Interviewer: The target is a response regulator transcription factor from Sphingomonadales.

Target sequence: MKRLRAILVDDEQLALTRLRHTLDEVGGVEVVAATTRAREALAMIGDVRPDLVFLDIAMPGLTGFDIVERLAGDTMPAVIFVTAFDSHAVRAFGVDAVDYLLKPVAPDRLAMAIGRARTWLSGRAIHAGPGPDPAPDSQAPIESLWTHRHREVLRVRIDDIEWVEAHGDYVRLHTNDGRGGLVRMTLSALEVQLDDALFIRVHRSAICRRTAIAGLRRKTTGALAAAMASGVEAPVGRKFSGGLRQLIKRVDTPTASETGFP

Starting binder: GEAERRRRQKIARELFEEHFRKAREIKQEEFRKIDEAYEAGEIDELEEEERQNEVKDMLMARYKAFLQYLANWIMQ

Computed backbone of the complex, before any changes:
């Protein structure tokens, strides 16, 4: 079994020593670097290109959440948090991590986390090339779609999509640069894969980017339409108009100083 | 739903980062006071380490409380 190359990141040297010892006991991992400094960790990860990073959350300079956010990309290593914080509470924060281990790290739990990292890395390494694409995993928002246009297949980034229109067995992507096209899928299947913080379903046949909706207009027929920033109109179904009117509704948000610190 | 939870998660991560940054300033000030006491001969090396650990433990307790508060808010 090939050993995973790992970097250990924790602001306490004793924590690094303890984790290294437990990793040696469990096996399957080669520790190729370790650091107590969060910013140094970012540089090391870029240079070393490890398979796996063990990462604490509360560190001077950058939190573990910050590090994961900065690592996002095609070559992201598997991340396992090793932390004093309750793992269920950390999971609620929704960071892209393979597993969450509570200090002190039990060998059984570490072995399970390493196994999860192997599975995660294998899934990523096995992804097919640019051939026929399988449907993306519904757990994460997609970043792009492959469209058919004329005699070519073009990649359309989700960031470029202004709105989507159902068209038979296809959806038509309307992009801000006019380079959209058709994708063979249902609008409902696409809706599940889109980030619903960024997109809203406005009609059984239409999904719009929230920021591209400039306003609502009632036609003389009584039907509602969404005025898009591009100047076109998307239909608004009666069942969907309540969600659009809620766009300005206030959202309760806690402050950073909720707990008093003297 | 899922969109609201993701929005709260992003906000919560930003609030936790801000909380951690503010608490770092407090840690630096407390460590400066401890260092001054050591340099003045008022405490020895073992007492310096003990006081530093007490500051770290206090801050960890506050981080845990705030992180749990934010986790609860995300899940509402």

All structures and effects on binding here are computed predictions, not measurements.

The first design combines Arg13Tyr and Ala71Tyr. The binder's Arg13 touches target Phe65 and Phe93 and hydrogen-bonds to the latter's backbone, while Ala71 rests on target Ala89. How does it compare with the start, our baseline?

Designer: Its predicted affinity falls short, and its placement on the target is uncertain. Losing the hydrogen bond or crowding in either ring could be responsible.

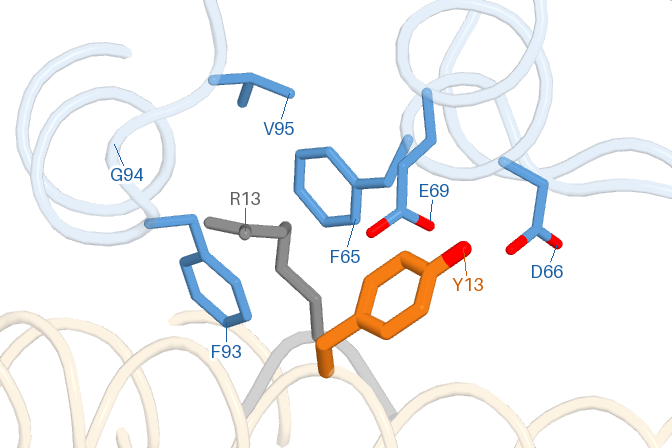
Arg13Tyr overlaid on the earlier pose near target Phe65 and Phe93, with the old side chain gray, the new one orange and target residues blue. These views use one predicted model apiece and draw its polar contacts as dashes; the text counts only contacts that most of the models share.

Interviewer: The binder's Tyr63 lies against target Phe85. Does Tyr63Arg favor binding or disfavor it?

Designer: The prediction disfavors it and gives no dependable arrangement. A charged group probably suits this nonpolar spot poorly.

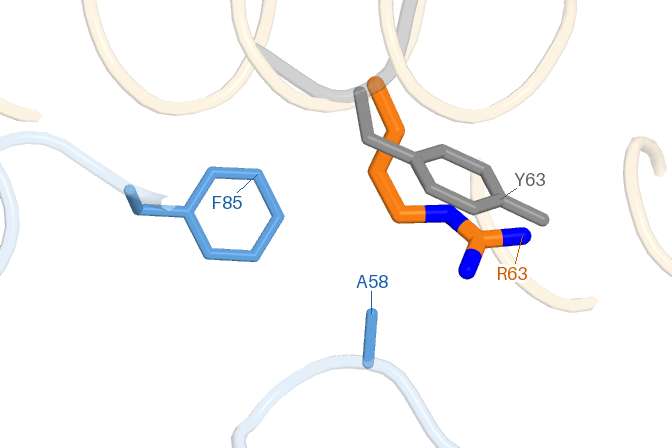
Tyr63Arg overlaid on the earlier pose, beside target Ala58 and Phe85.

Interviewer: Should Ala3Tyr with Ile74Arg be avoided? In the binder, Ala3 has no regular partner, and Ile74 touches target Phe93.

Designer: Yes, predicted binding drops, and the new contacts are unclear. Replacing hydrocarbon with charge beside that ring is a plausible cause, though neither mutation is tested alone.

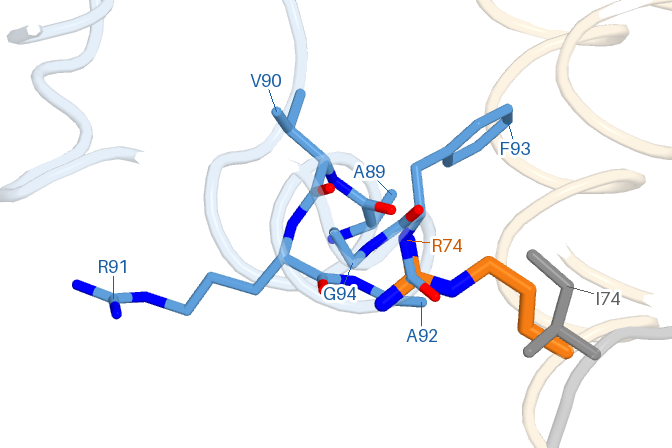
Ile74Arg overlaid on the earlier pose, near target Ala92 and Phe93.

Interviewer: Next come Glu17Lys and Arg24His in the binder's first helix. Glu17 sits near the target's similarly negative Asp66, and Arg24 grazes target Gly61. Better, worse or the same?

Designer: Better, as modelled, so both enter the baseline. The binder shifts, Lys17 forms a salt bridge with target Asp66 despite the target's positive Arg70 nearby, and His24 meets target Pro60. Turning repulsion into attraction likely helps, but the histidine may contribute too.

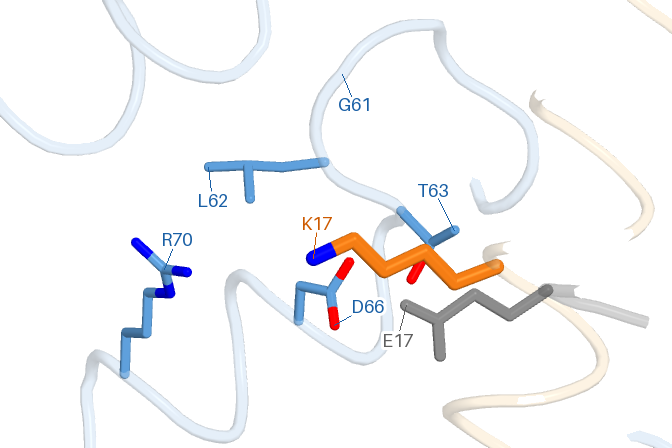
Glu17Lys with target Thr63, Asp66 and Arg70.

Interviewer: On the binder's second helix, Lys64 lies along target Ala84 and Phe85. How does Lys64Trp compare with the new baseline?

Designer: It falls far short in predicted affinity, with no reliable placement. Lysine's slender, flexible chain may fit where a broad, rigid ring cannot.

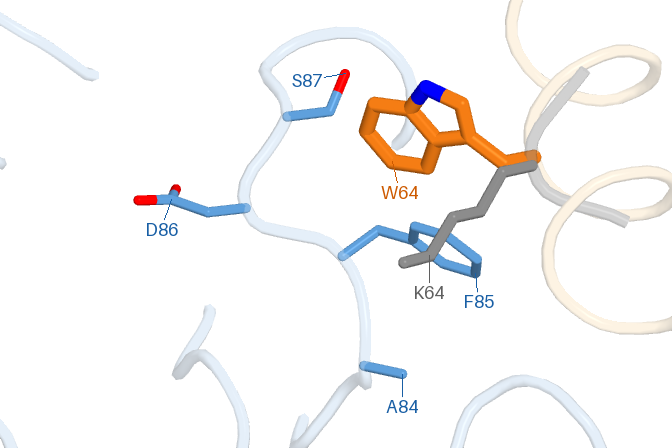
Lys64Trp with target Ala84, Phe85 and Asp86.

Interviewer: The binder's Ala12 sits against target Phe93. Does Ala12Leu favor binding?

Designer: It is predicted to disfavor it strongly. The complex is too uncertain to read, but I suspect there is room for little more than a methyl group.

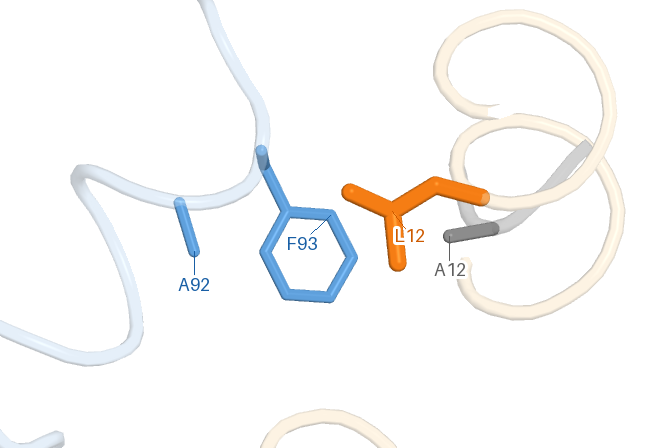
Ala12Leu overlaid on the earlier pose, beside target Ala92 and Phe93.

Interviewer: Should we avoid Arg13Lys with Leu67Val? Arg13 holds target Phe65 and Phe93, while Leu67 reaches both of those plus target Phe85, Ala89 and Val90.

Designer: Not necessarily; the prediction is neutral, and the baseline stays. In a shifted pose, Lys13 keeps both rings but trades the backbone hydrogen bond for a salt bridge with target Glu69. Val67 retains only target Phe85, while the binder's Phe16 and Ile74 pick up target Ala58 and Ala92, respectively. Gains and losses may cancel.

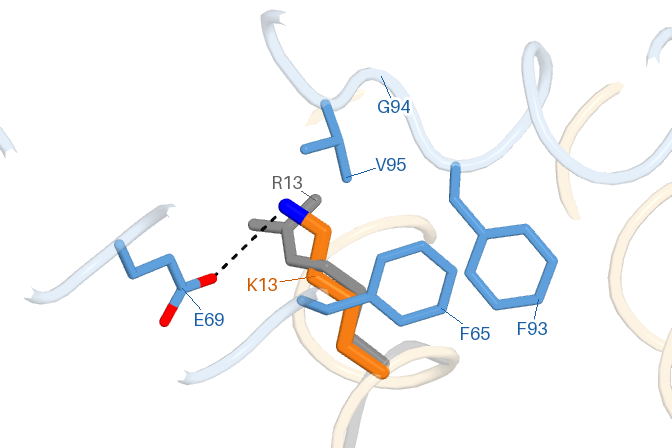
Arg13Lys with target Phe65, Glu69 and Phe93.

Interviewer: Tyr63Met again replaces the binder's ring beside target Phe85. Is it better, worse or the same?

Designer: Predicted binding is better, and Met63 joins the baseline. It still touches that phenylalanine, while the binder moves and its Lys17 is no longer close to target Arg70. A flexible, nonpolar chain may fit more easily than tyrosine, without arginine's charge.

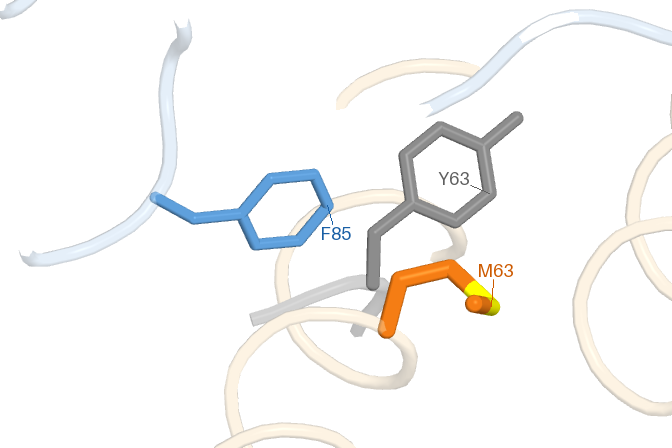
Tyr63Met beside target Phe85.

Interviewer: The binder's Gln9 touches target Phe93 and hydrogen-bonds to the backbone of target Ala92. How does Gln9Val compare?

Designer: It trails the baseline in predicted affinity. Valine keeps the ring contact, but its side chain cannot hydrogen-bond, which likely explains the loss. The pose also changes: binder Arg13 bonds to the backbone of target Gly94, and binder Lys17 loses its packing against target Asp66.

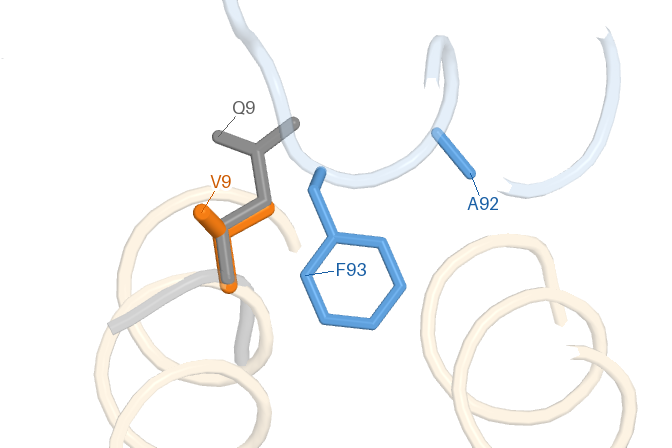
Gln9Val with target Ala92 and Phe93.

Interviewer: Do Arg5Lys and Glu14Arg together favor binding? Arg5 makes no lasting target contact, and Glu14 sits near the target's negative Asp66.

Designer: They seem neither to help nor to hurt in the prediction, so neither is kept. Neither new side chain steadily engages the target, and the repulsion removed was perhaps weak.

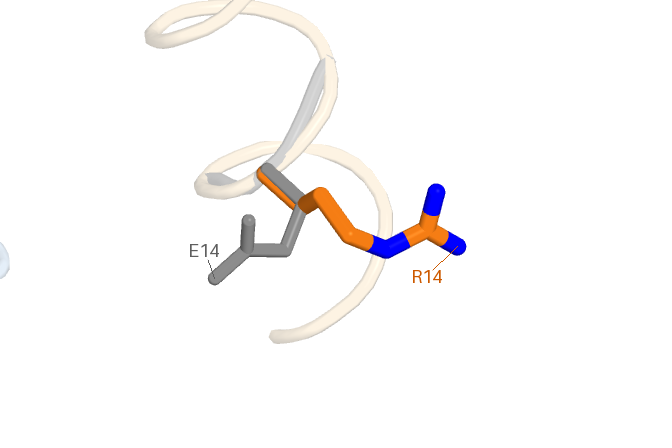
Glu14Arg, with no target residue close enough to draw.

Interviewer: Should His24Val with Ala71Val be avoided? His24 leans on target Pro60, and Ala71 on target Ala89.

Designer: Yes, expected binding drops sharply. Val24 loses its hold, and although Val71 adds target Ala92 and Phe93, the binder shifts and its Ile74 leaves that phenylalanine. The lost proline contact, the extra bulk at 71, or both could be to blame.

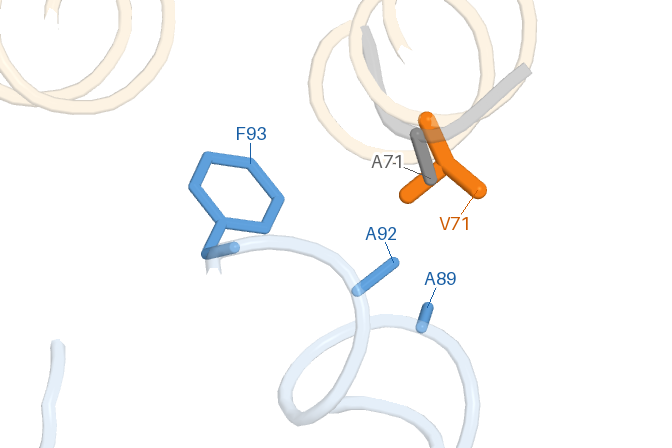
Ala71Val with target Ala89, Ala92 and Phe93.

Interviewer: The binder's Phe20 covers the target loop of Ala58, Met59 and Pro60. Is Phe20Met better, worse or the same?

Designer: About the same computationally, so it is set aside. Met20 keeps only target Ala58, binder Lys17 loses its salt bridge, and binder Leu67 gains target Phe65. An aromatic ring appears dispensable here.

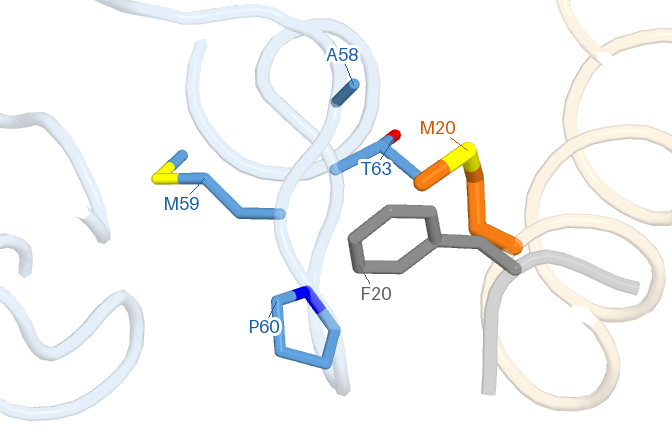
Phe20Met with target Ala58, Met59 and Pro60.

Interviewer: Arg13Phe with Ala71Arg replaces the arginine bonded to target Phe93's backbone and the alanine against target Ala89. How does this design compare?

Designer: It falls far below the baseline in predicted affinity, without a trustworthy pose. As with the tyrosines, position 13 loses a long, positive hydrogen-bond donor while position 71 grows, and either could matter.

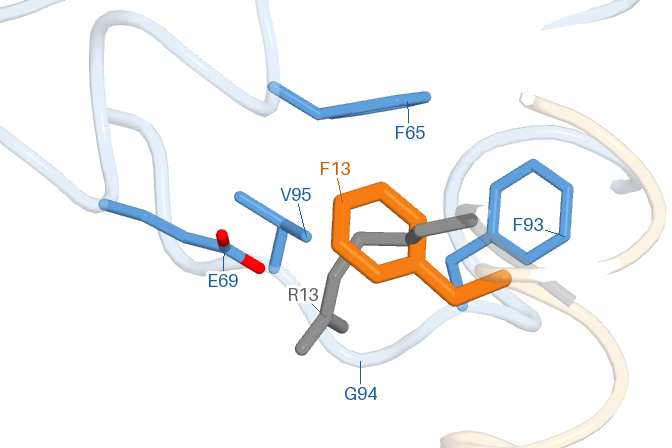
Arg13Phe with target Phe65, Glu69 and Phe93.

Interviewer: Does Lys17Arg with Gln68Ile favor binding? Lys17 touches target Thr63 and pairs with target Asp66, while Gln68 only brushes target Asp86 and Ala89.

Designer: The prediction leans neither way, and the baseline stands. Arg17 preserves the same contacts and Ile68 merely skims target Ala89, which suggests either positive residue serves at 17.

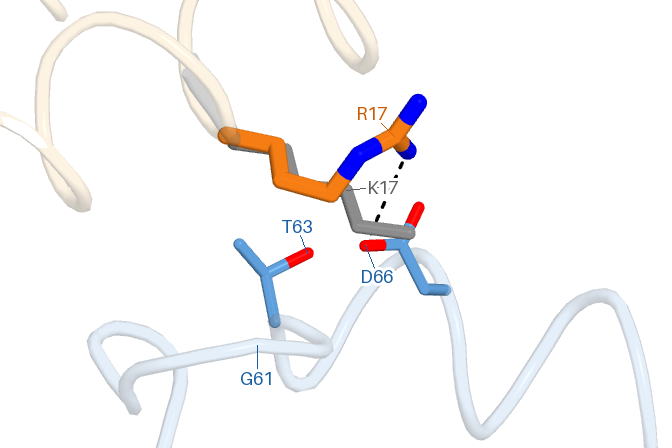
Lys17Arg with target Thr63 and Asp66.

Interviewer: Should Phe20Met with Leu67Ile be avoided? Phe20 covers the target's Ala58 loop, and Leu67 meets target Phe85, Ala89, Val90 and Phe93.

Designer: Not necessarily; it is modelled as neutral, though not carried forward. Met20 reaches target Ala58, Met59 and Thr63, and Ile67 keeps both phenylalanines. These nonpolar replacements probably preserve enough packing.

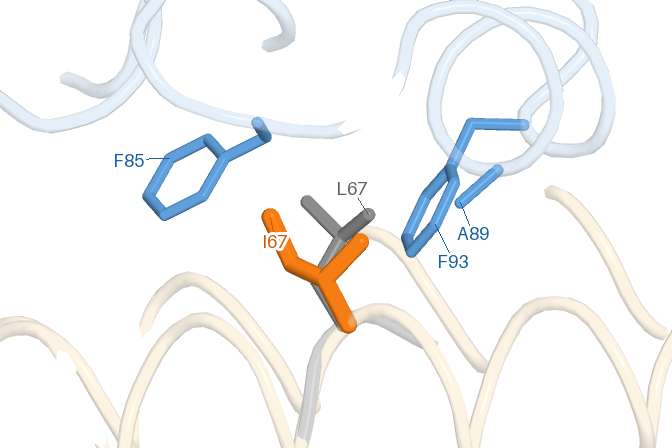
Leu67Ile with target Phe85, Ala89 and Phe93.

Interviewer: Phe20Val changes that same loop contact, and comes with Glu50Lys, at a binder position lacking a steady partner. Better, worse or the same?

Designer: Better in the prediction, and both are kept. Val20 touches target Ala58 and Met59, Lys50 lies against target Tyr170, and binder Lys27 gains a salt bridge with target Glu12. Meanwhile, the binder's Phe16 and Lys17 lose some packing, and Lys17 nears target Arg39 and Arg70. The new contacts may outweigh those costs, but neither mutation can take sole credit.

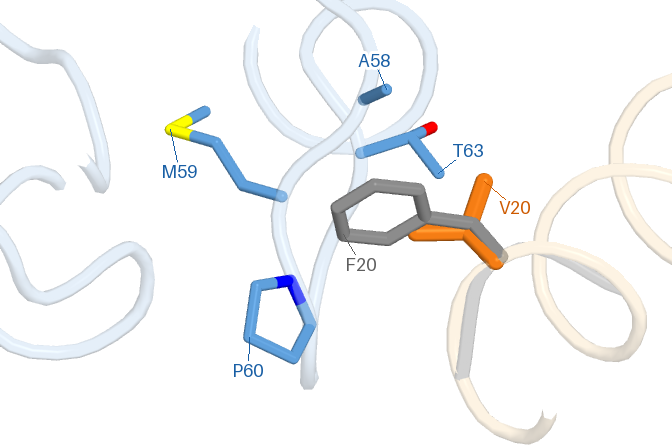
Phe20Val with target Ala58, Met59 and Pro60.

Interviewer: Which design ranks highest overall?

Designer: That one, carrying Glu17Lys, Phe20Val, Arg24His, Glu50Lys and Tyr63Met. It is predicted to bind far better than the start, with a confidently modelled interface.

Its sequence: GEAERRRRQKIARELFKEHVRKAHEIKQEEFRKIDEAYEAGEIDELEEEKRQNEVKDMLMARMKAFLQYLANWIMQ

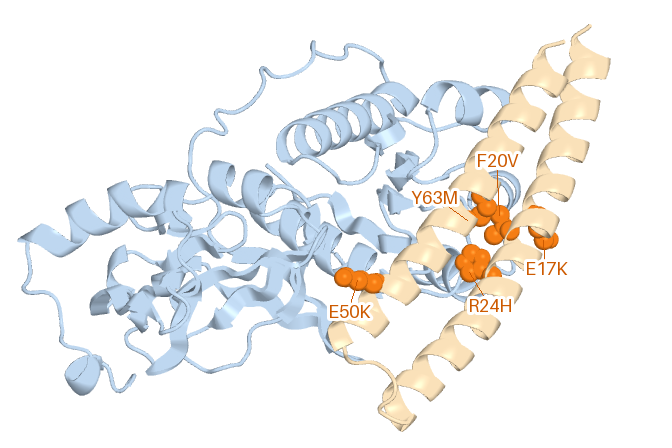
The final complex, with the target pale blue, the binder pale orange and side chains that differ from the start as orange spheres.

Interviewer: What does this target want from a binder?

Designer: The predictions favor nonpolar cover for the target's Phe65, Phe85 and Phe93, supplied by the binder's Phe16, Met60, Met63, Leu67, Leu70 and Ile74. Around that core, they favor small residues at binder positions 12 and 71, a slender chain at 64, a hydrogen-bonding one at 9, and positive ones at 13 and 17. Positions 20 and 67 tolerate several nonpolar shapes. His24 and Lys50 belong to favored pairs, though neither is tested alone.

The final model also has salt bridges from binder Asp35, Glu45 and Asp57 to target Arg151, Arg172 and Arg184, respectively, but no mutation probes them.

The predictions argue against bulk at binder positions 12 and 64, arginine at 63 and valine at 9. Less certainly, because the evidence comes from paired mutations, they discourage aromatic rings at 13, valine at 24, larger residues at 71 and arginine at 74.